The target was a PTS EIIA type-1 domain-containing protein from Clostridiaceae.

Target sequence: MAQKVDLYMPVRGELLPLNEVNNYLAEDSVDGLGVGILPQEDLFYAPVSGEVVLVGENHNVVGIAVTPELTILLHCGIHCEGLEGRGFSSYVRVGDQVTLGDKLLYMDRDYVSNHGDPTTPLIISNRTGVRHVNIDYSVTDIFQKFMEIHLK

Starting minibinder sequence: REKKLDQIKDLVDTKKLSELIDEAKKIDNNPEIIRRIMKFASEQGVRGDLAFKVLLIALDIVYPD

Folding the sequences together gives this model.
């Protein structure tokens, strides 16, 4: 019955379909489960409570395990390979337990916009465990519920 | 599978990754699967966003639908 996970905006910003994120994934896997976020602030917060299981070496990716079968992946900034982590900071480490609304990542959007793309994909790691996802693309404000993940 | 792996064939040994994926499908622990794929990418010398690209493509194969 209670196989629903709600996600809350990790940053004030605008949502767009994941398949509209510019050249994020070059294949049909971009049709996977997730959204793109066009952030309007630099500081990102946990969209859900869970355990941090991934922090990218460039400090722009965080994975939060909500259940043993579901990890939420936040990728701050795309096409940023050449920055080698410049413009990014992490507030968390692998193994940390986070609560909804805890600080996760900082991205200097001004710096990133000059060298890459600040667009921020949010990805659901296990699409075979998901029955469907409801997304409210009109949500813009931080900490507002924007996604309901219904698990099988 | 082969089409998805072709996207990263210049980054990693896709035969070894395919073997890792087959083993990963036996694991009922999403964080452990992620950990193994990221470790594999690192061992192949893949860093940053490219390592994350390897992860996403591998997860798409582990969890096809």
């Amino acid at each position: 019955m209670a196989q629903k996970v709600d996600l809350y905006m990790p940053v004030r910003g605008e949502l767009l379909p994941l398949n509209e994120v510019n050249n994020y994934l070059a294949e049909d896997s971009v049709d996977g489960l997730g959204v793109g976020i066009l952030p309007q602030e630099d500081l990102f917060y946990a969209p859900v409570s869970g355990e941090v299981v991934l922090v990218g070496e460039n400090h722009n990716v965080v994975g939060i395990a909500v259940t043993p079968e579901l990890t939420i992946l936040l990728h701050c900034g795309i096409h940023c390979e050449g920055l080698e982590g410049r413009g990014f900071s992490s507030y968390v480490r692998v193994g940390d337990q986070v609560t909804l609304g805890d600080k996760l990542l900082y991205m200097d959007r001004d710096y990133v916009s000059n060298h890459g793309d600040p667009t921020t994909p949010l990805i659901i790691s296990n699409r075979t465990g998901v029955r469907h996802v409801n997304i409210d693309y009109s949500v813009t404000d931080i900490f507002q519920k924007f996604m309901e993940i219904h698990l099988k | 599978r082969e089409k998805k792996l072709d996207q990263i064939k210049d980054l990693v040994d896709t035969k070894k990754l395919s073997e890792l994926i087959d083993e990963a499908k036996k694991i009922d622990n999403n964080p452990e699967i992620i950990r193994r794929i990221m470790k594999f990418a690192s061992e192949q010398g893949v860093r940053g966003d490219l390592a994350f690209k390897v992860l996403l493509i591998a997860l798409d194969i582990v969890y096809p639908d």

All structures and effects on binding described here were computed rather than measured, and they may be mistaken.

The first variant changed binder aspartate 49 to proline and tyrosine 63 to histidine. Asp49, in helix 4, had hydrogen-bonded to target Asn60 and His75, while the loop residue Tyr63 lay against target Asn126 and Thr128. This form of the binder was predicted to grip the target far less tightly than its parent, the starting sequence. No reliable placement on the target emerged. Proline cannot supply aspartate's hydrogen bonds, but either mutation could have been responsible.

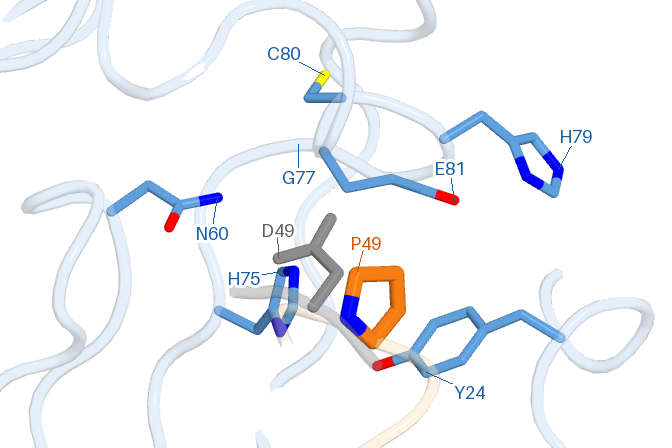
Binder aspartate 49 to proline near target Asn60, His75 and Glu81, with the old side chain gray, the new one orange and target residues blue. Throughout, dashed lines are the polar contacts of just the one model drawn; the description keeps to bonds found in a majority of the models.

The second variant changed binder glutamine 7 to isoleucine and leucine 59 to methionine. Gln7, in helix 1, had rested on target Glu27, and Leu59, in helix 4, had grazed target Leu73 and Ser125. The pair did essentially nothing to predicted binding, and the parent sequence was kept. Ile7 met target Asp28 instead, and Met59 still brushed target Ser125, suggesting an exchange of comparable contacts.

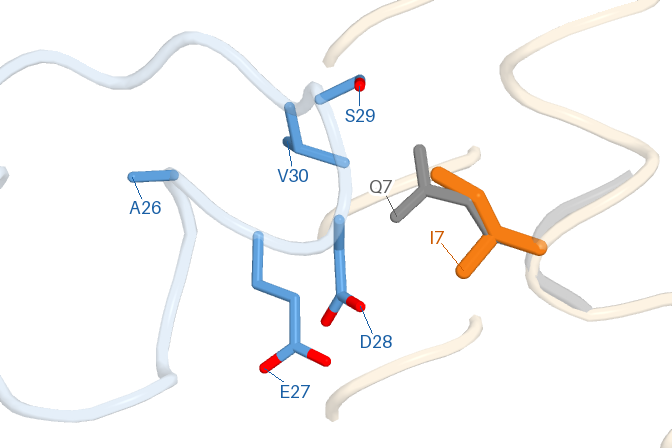
Binder glutamine 7 to isoleucine beside target Glu27 and Asp28.

Next came binder leucine 50 to glycine, in helix 4, where the leucine had leaned on target Glu81. The computed outcome was a less stable complex. Gly50 made a backbone hydrogen bond to that glutamate, but the bonds from binder Asp49 to target Asn60 and from binder Tyr63 to target Arg127 disappeared. Flexible glycine may have loosened the helix that positioned them.

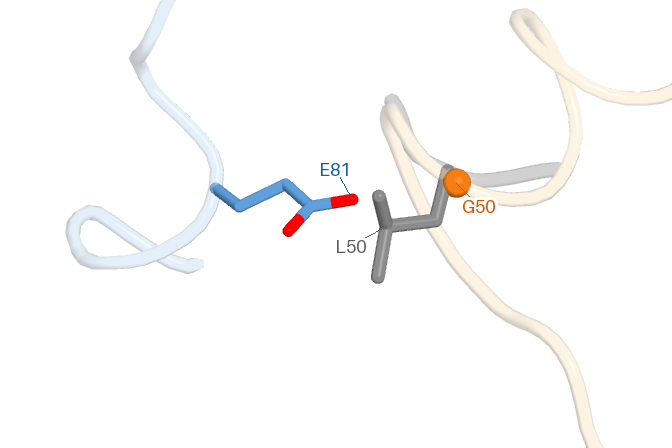
Binder leucine 50 to glycine beside target Glu81.

Binder asparagine 30 to serine was paired with leucine 56 to isoleucine. Asn30, in helix 3, had hydrogen-bonded to target Pro68, Thr71 and Ser125, and Leu56, in helix 4, had touched target Tyr24 and Leu25. This variant was a weaker predicted binder than the parent sequence. Ser30 preserved the contacts, whereas Ile56 traded target Tyr24 for Ile123, and binder Tyr63 lost its backbone bond to target Arg127. Isoleucine's branching near the backbone may have fitted poorly, though it was not tested alone.

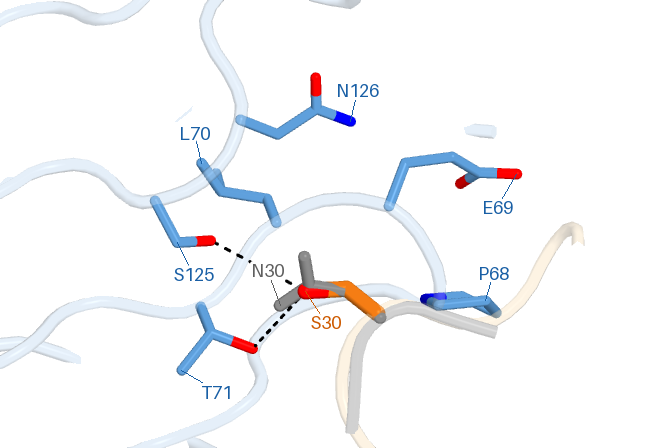
Binder asparagine 30 to serine among target Pro68, Thr71 and Ser125.

Another variant changed binder alanine 24 to leucine and proline 31 to alanine. Ala24, in helix 2, had no persistent target contact, while Pro31, in helix 3, sat against target Val53, Ala65 and Pro68. For predicted binding the pair was beneficial, and this became the parent sequence. Leu24 also lacked a lasting contact, and Ala31 kept only target Val53. Binder Asp28 no longer lay near the like-charged target Glu69. Reduced repulsion or better packing within the binder might have helped, but neither mutation could be credited separately.

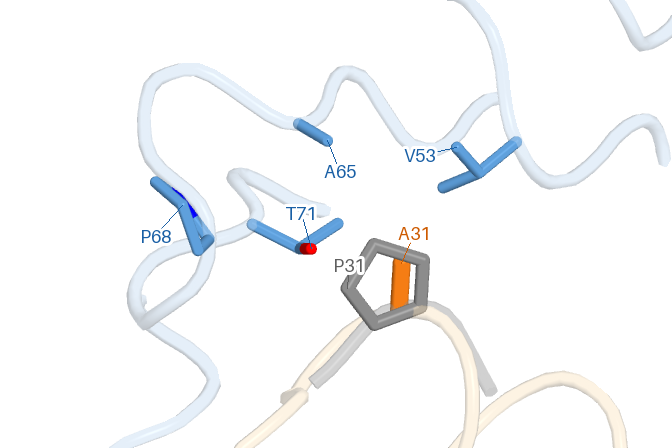
Binder proline 31 to alanine near target Val53, Ala65 and Pro68.

On that background, binder aspartate 49 to threonine replaced the hydrogen-bonding partner of target Asn60 and His75. In this binder, the mutation sharply reduced modelled binding. Thr49 rested against target Tyr24 and Glu81 without making those bonds. Their value apparently outweighed any repulsion between the aspartate and target Glu81.

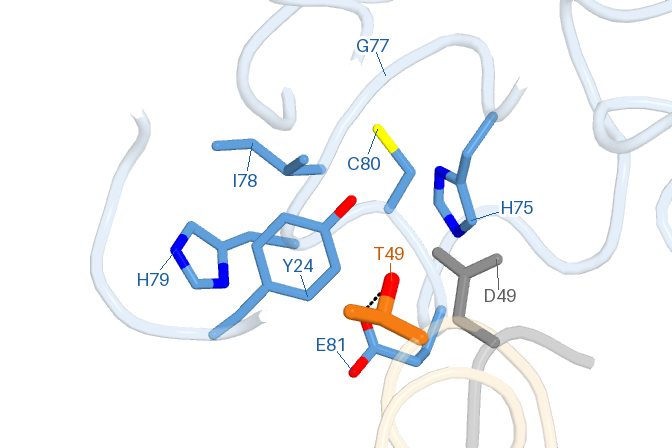
Binder aspartate 49 to threonine near target Tyr24, His75 and Glu81.

Binder isoleucine 34 to tyrosine altered a helix 3 residue that had touched target Thr71. The tyrosine form was predicted to hold the target much less tightly. Tyr34 reached target Leu54 and hydrogen-bonded to target Ser125, but the binder shifted, and its Asn30 lost contact with target Pro68 and Glu69. The large ring probably gained its contacts by displacing more useful ones.

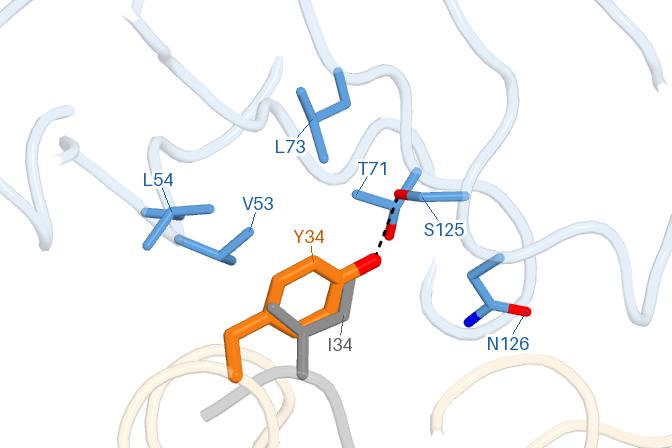
Binder isoleucine 34 to tyrosine among target Leu54, Thr71 and Ser125.

Binder alanine 31 to glutamate came with phenylalanine 52 to methionine. Ala31 had touched target Val53, and Phe52, in helix 4, had nestled against target Val61, Leu73 and His75. Relative to the parent sequence, this variant greatly reduced predicted binding. It gave no dependable model of the complex. Placing a charge beside valine and removing a ring from a largely nonpolar patch were both plausible causes.

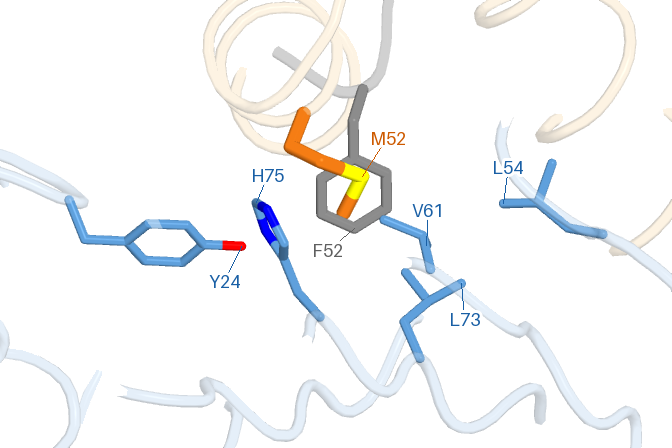
Binder phenylalanine 52 to methionine near target Val61, Leu73 and His75.

Binder aspartate 60 to leucine changed a helix 4 residue that had formed a salt bridge and a backbone hydrogen bond with target Arg127, touched target Val30 and lain near target Asp31. The modelled outcome was a more stable complex, and the mutation joined the parent sequence. Leu60 settled against target Glu27 and Leu33, while binder Leu56, Leu59 and Pro64 gained contacts with target Ile123, Ser125 and Thr128, respectively. Closer packing and relief of repulsion from target Asp31 seemed to be worth more than the salt bridge.

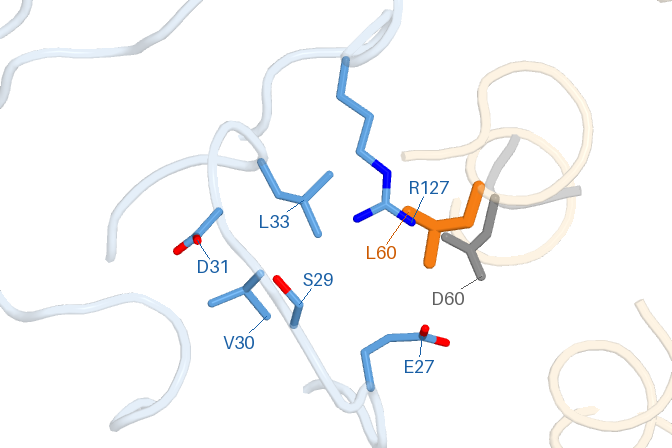
Binder aspartate 60 to leucine among target Glu27, Asp31, Leu33 and Arg127.

Binder leucine 59 to histidine was combined with tyrosine 63 to histidine. Both original residues had touched target Ser125, with Tyr63 extending along target Asn126 to Thr128. This variant was computed to be a weaker binder than the parent sequence. His59 hydrogen-bonded to target Ser125 and His63 to target Arg127, but target Thr128 lost its packing with binder positions 63 and 64. The new polar bonds apparently did not repay that loss.

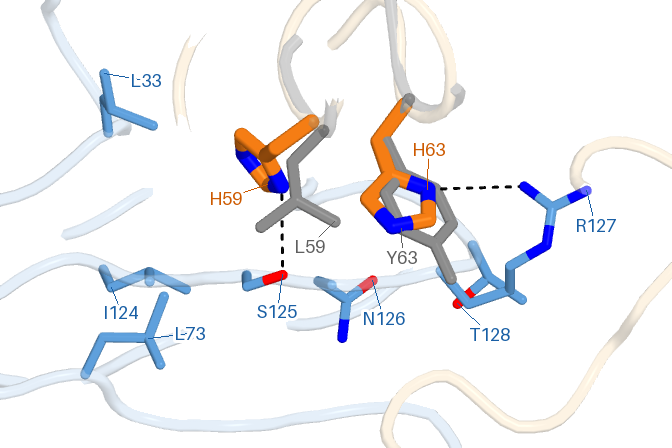
Binder leucine 59 to histidine and tyrosine 63 to histidine along target Ser125 to Thr128.

The next variant changed binder leucine 56 to phenylalanine and proline 64 to isoleucine. Leu56 had lain among target Tyr24, Leu25 and Ile123, and the loop residue Pro64 against target Thr128. For predicted binding, the pair was very harmful. Phe56 left target Tyr24 and reached Val30 and Leu33, while Ile64 made no lasting contact. Binder Leu60 lost target Leu33, and binder Asp49 lost its bond to target Asn60. The ring may have crowded its neighbours, although removing proline could also have mattered.

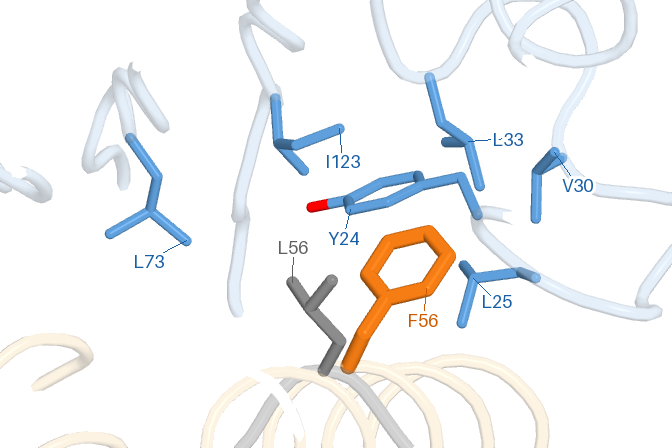
Binder leucine 56 to phenylalanine among target Tyr24, Leu25, Leu33 and Ile123.

Binder leucine 59 to arginine was tried alone, replacing the side chain that rested on target Ser125. In this binder, the mutation lowered expected binding. Arg59 hydrogen-bonded to that serine's backbone, but binder Leu60 parted from target Leu33 and binder Pro64 from target Thr128. As in the histidine variant, a polar bond here seemed to come at the expense of nearby packing.

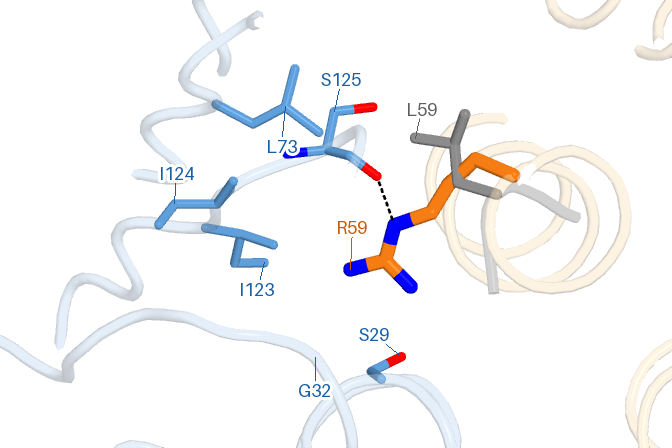
Binder leucine 59 to arginine near target Leu73, Ile123 and Ser125.

Binder asparagine 30 to histidine accompanied tyrosine 63 to aspartate. Asn30 had hydrogen-bonded to target Thr71 and Ser125, and Tyr63 had covered target Ser125, Asn126 and Thr128. This form was predicted to grip the target less tightly. His30 bonded to target Asn126 and the Ser125 backbone but lost Thr71. Asp63 bonded to target Thr128 but left Ser125, and binder Leu59 and Pro64 lost their packing. Thinner packing along this target loop was a possible cause, though the mutations were not separated.

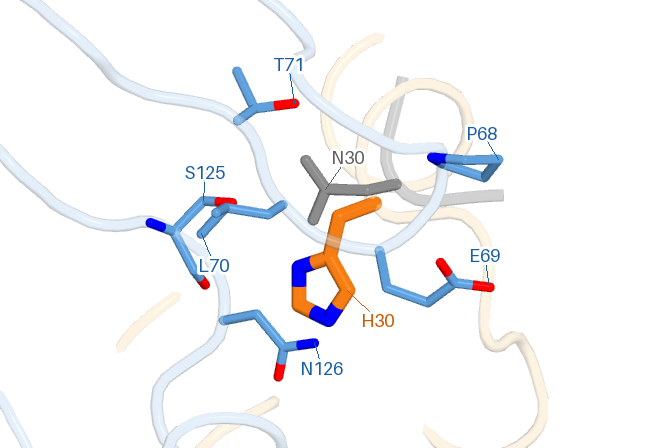
Binder asparagine 30 to histidine near target Thr71, Ser125 and Asn126.

Binder aspartate 49 to serine was tested with isoleucine 57 to asparagine, both in helix 4. Asp49 had bonded to target Asn60 and His75, whereas Ile57 had no regular target partner. The pair cut predicted binding severely relative to the parent sequence. The binder could not be placed with confidence. The result fitted the earlier losses at position 49, although a polar residue at 57 might also have disturbed the binder's fold.

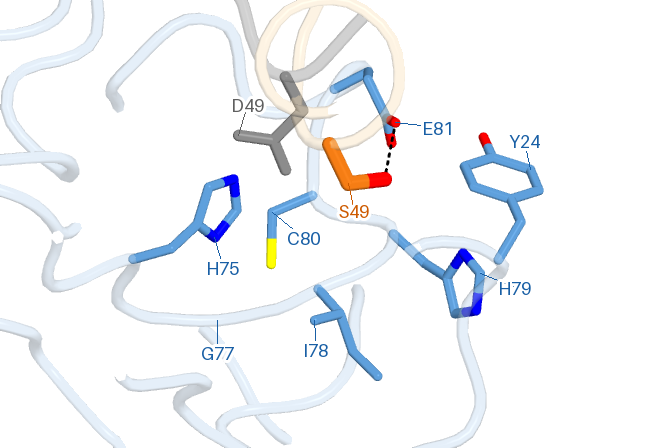
Binder aspartate 49 to serine near target Tyr24, His75 and Glu81.

Another variant changed binder lysine 4 to tyrosine and proline 64 to glutamine. Lys4, in helix 1, had formed a salt bridge with target Glu27, and Pro64 had touched target Thr128. The computed outcome was a destabilized complex. Tyr4 lay on target Ser29, Gln64 only skimmed target Thr128, and binder Tyr63 lost its backbone bond to target Arg127. A new salt bridge from binder Lys3 to target Asp28 apparently failed to compensate.

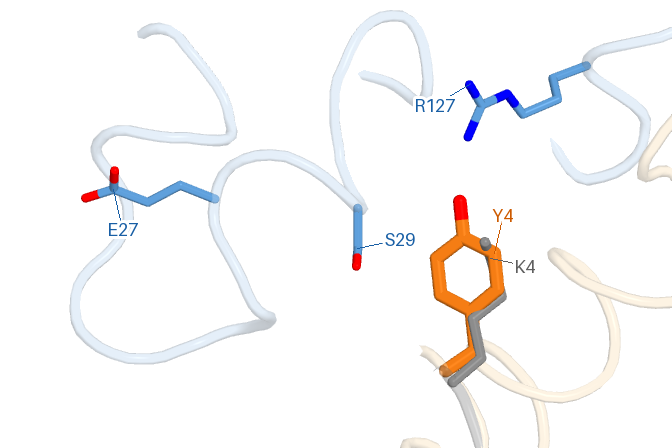
Binder lysine 4 to tyrosine near target Glu27, Ser29 and Arg127.

Binder arginine 47 to glutamine was paired with leucine 59 to valine. Arg47, in a loop, had leaned on target Glu57, and Leu59 on target Ser125. This variant was a far weaker predicted binder than the parent sequence. Both replacements kept those partners, and binder Gly48 added a backbone bond to target Glu57, so the contacts did not explain the drop. Lost charge attraction or valine's poor helix-forming tendency might have contributed.

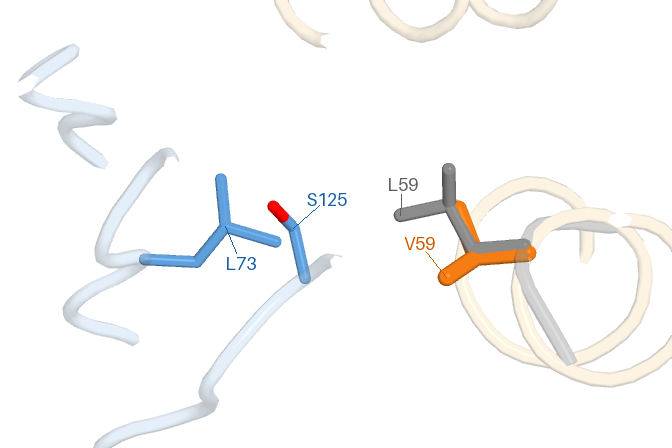
Binder leucine 59 to valine beside target Leu73 and Ser125.

Binder lysine 4 to tyrosine was then combined with leucine 60 to aspartate. Lys4 had paired with target Glu27, and Leu60 had touched target Glu27 and Leu33. For modelled binding, the combination was very harmful. Tyr4 contacted target Ser29 and Val30, and Asp60 recovered its salt bridge with target Arg127, but binder Leu56 lost target Ile123 and binder Pro64 lost target Thr128. This agreed with the earlier preference for leucine at 60, although the tyrosine may have shared the blame.

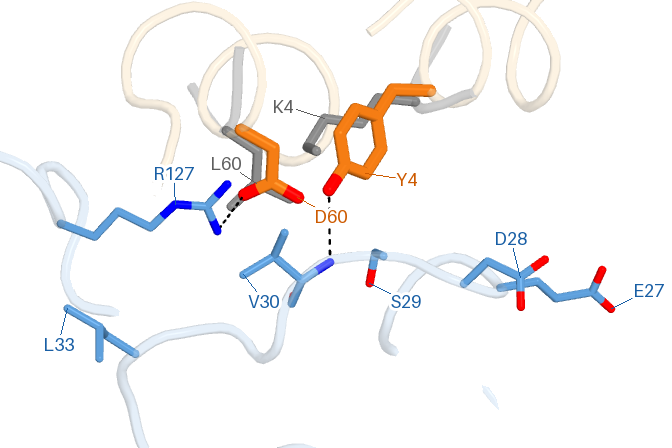
Binder leucine 60 to aspartate and lysine 4 to tyrosine near target Glu27, Ser29, Leu33 and Arg127.

Binder leucine 50 to alanine came with aspartate 65 to glutamate. Leu50 had only brushed target Glu81, and the terminal Asp65 had formed a salt bridge with target Arg127. In this binder, the pair did not appreciably alter predicted binding, and it was not carried forward. Glu65 preserved the bridge, while Ala50 had no persistent target contact. Tolerance of helix-friendly alanine suggested that glycine's earlier cost came from backbone flexibility.

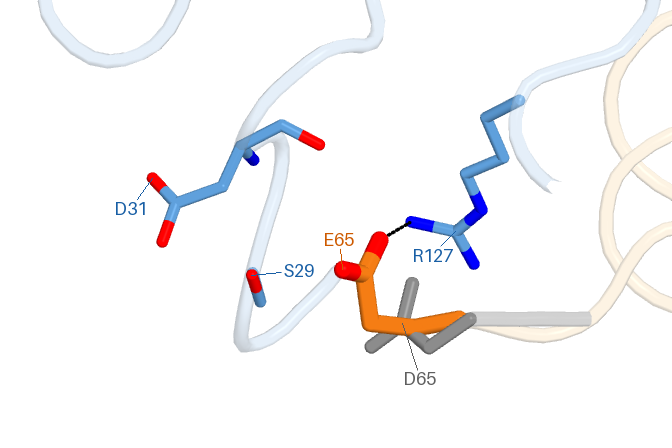
Binder aspartate 65 to glutamate near target Ser29, Asp31 and Arg127.

The best design carried alanine 24 to leucine, proline 31 to alanine and aspartate 60 to leucine. It was predicted to bind far better than the starting sequence, with a confidently modelled interface.

Final binder sequence: REKKLDQIKDLVDTKKLSELIDELKKIDNNAEIIRRIMKFASEQGVRGDLAFKVLLIALLIVYPD

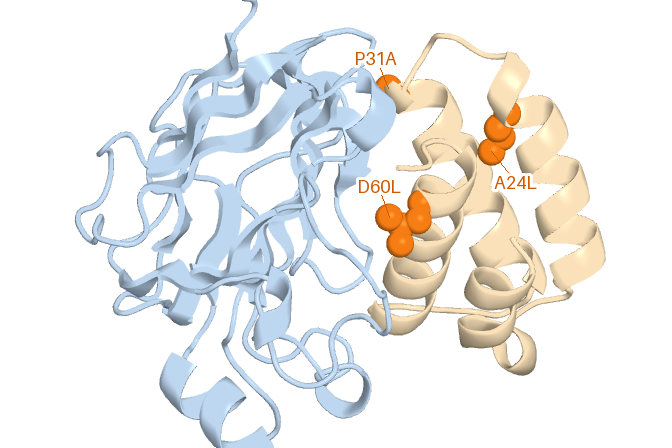
The whole final complex, with the target pale blue, the binder pale orange and side chains that differ from the start as orange spheres.

The predictions favored an interface built around binder helix 4. They called for aspartate at 49 to hydrogen-bond with target Asn60 and His75, and leucine rather than aspartate at 60, against target Glu27 and Leu33. Position 59 suited leucine, with methionine apparently tolerated. Less directly, paired mutations supported binder Phe52 against target Val61, Leu73 and His75, and binder Leu56 against target Tyr24, Leu25 and Ile123.

In binder helix 3, the favored arrangement had hydrogen-bonding Asn30, nonpolar Ile34 and small Ala31, which was introduced together with Leu24. Binder Tyr63 and Pro64 covered the target stretch from Ser125 to Thr128, while binder Lys4, Arg47 and an acidic residue at 65 complemented target Glu27, Glu57 and Arg127, respectively.

The predictions disfavored replacing binder Asp49, or placing glycine at 50, tyrosine at 34, arginine at 59 and possibly phenylalanine at 56. Above all, they favored preserving close packing and the established hydrogen bonds over adding polar contacts that disturbed them.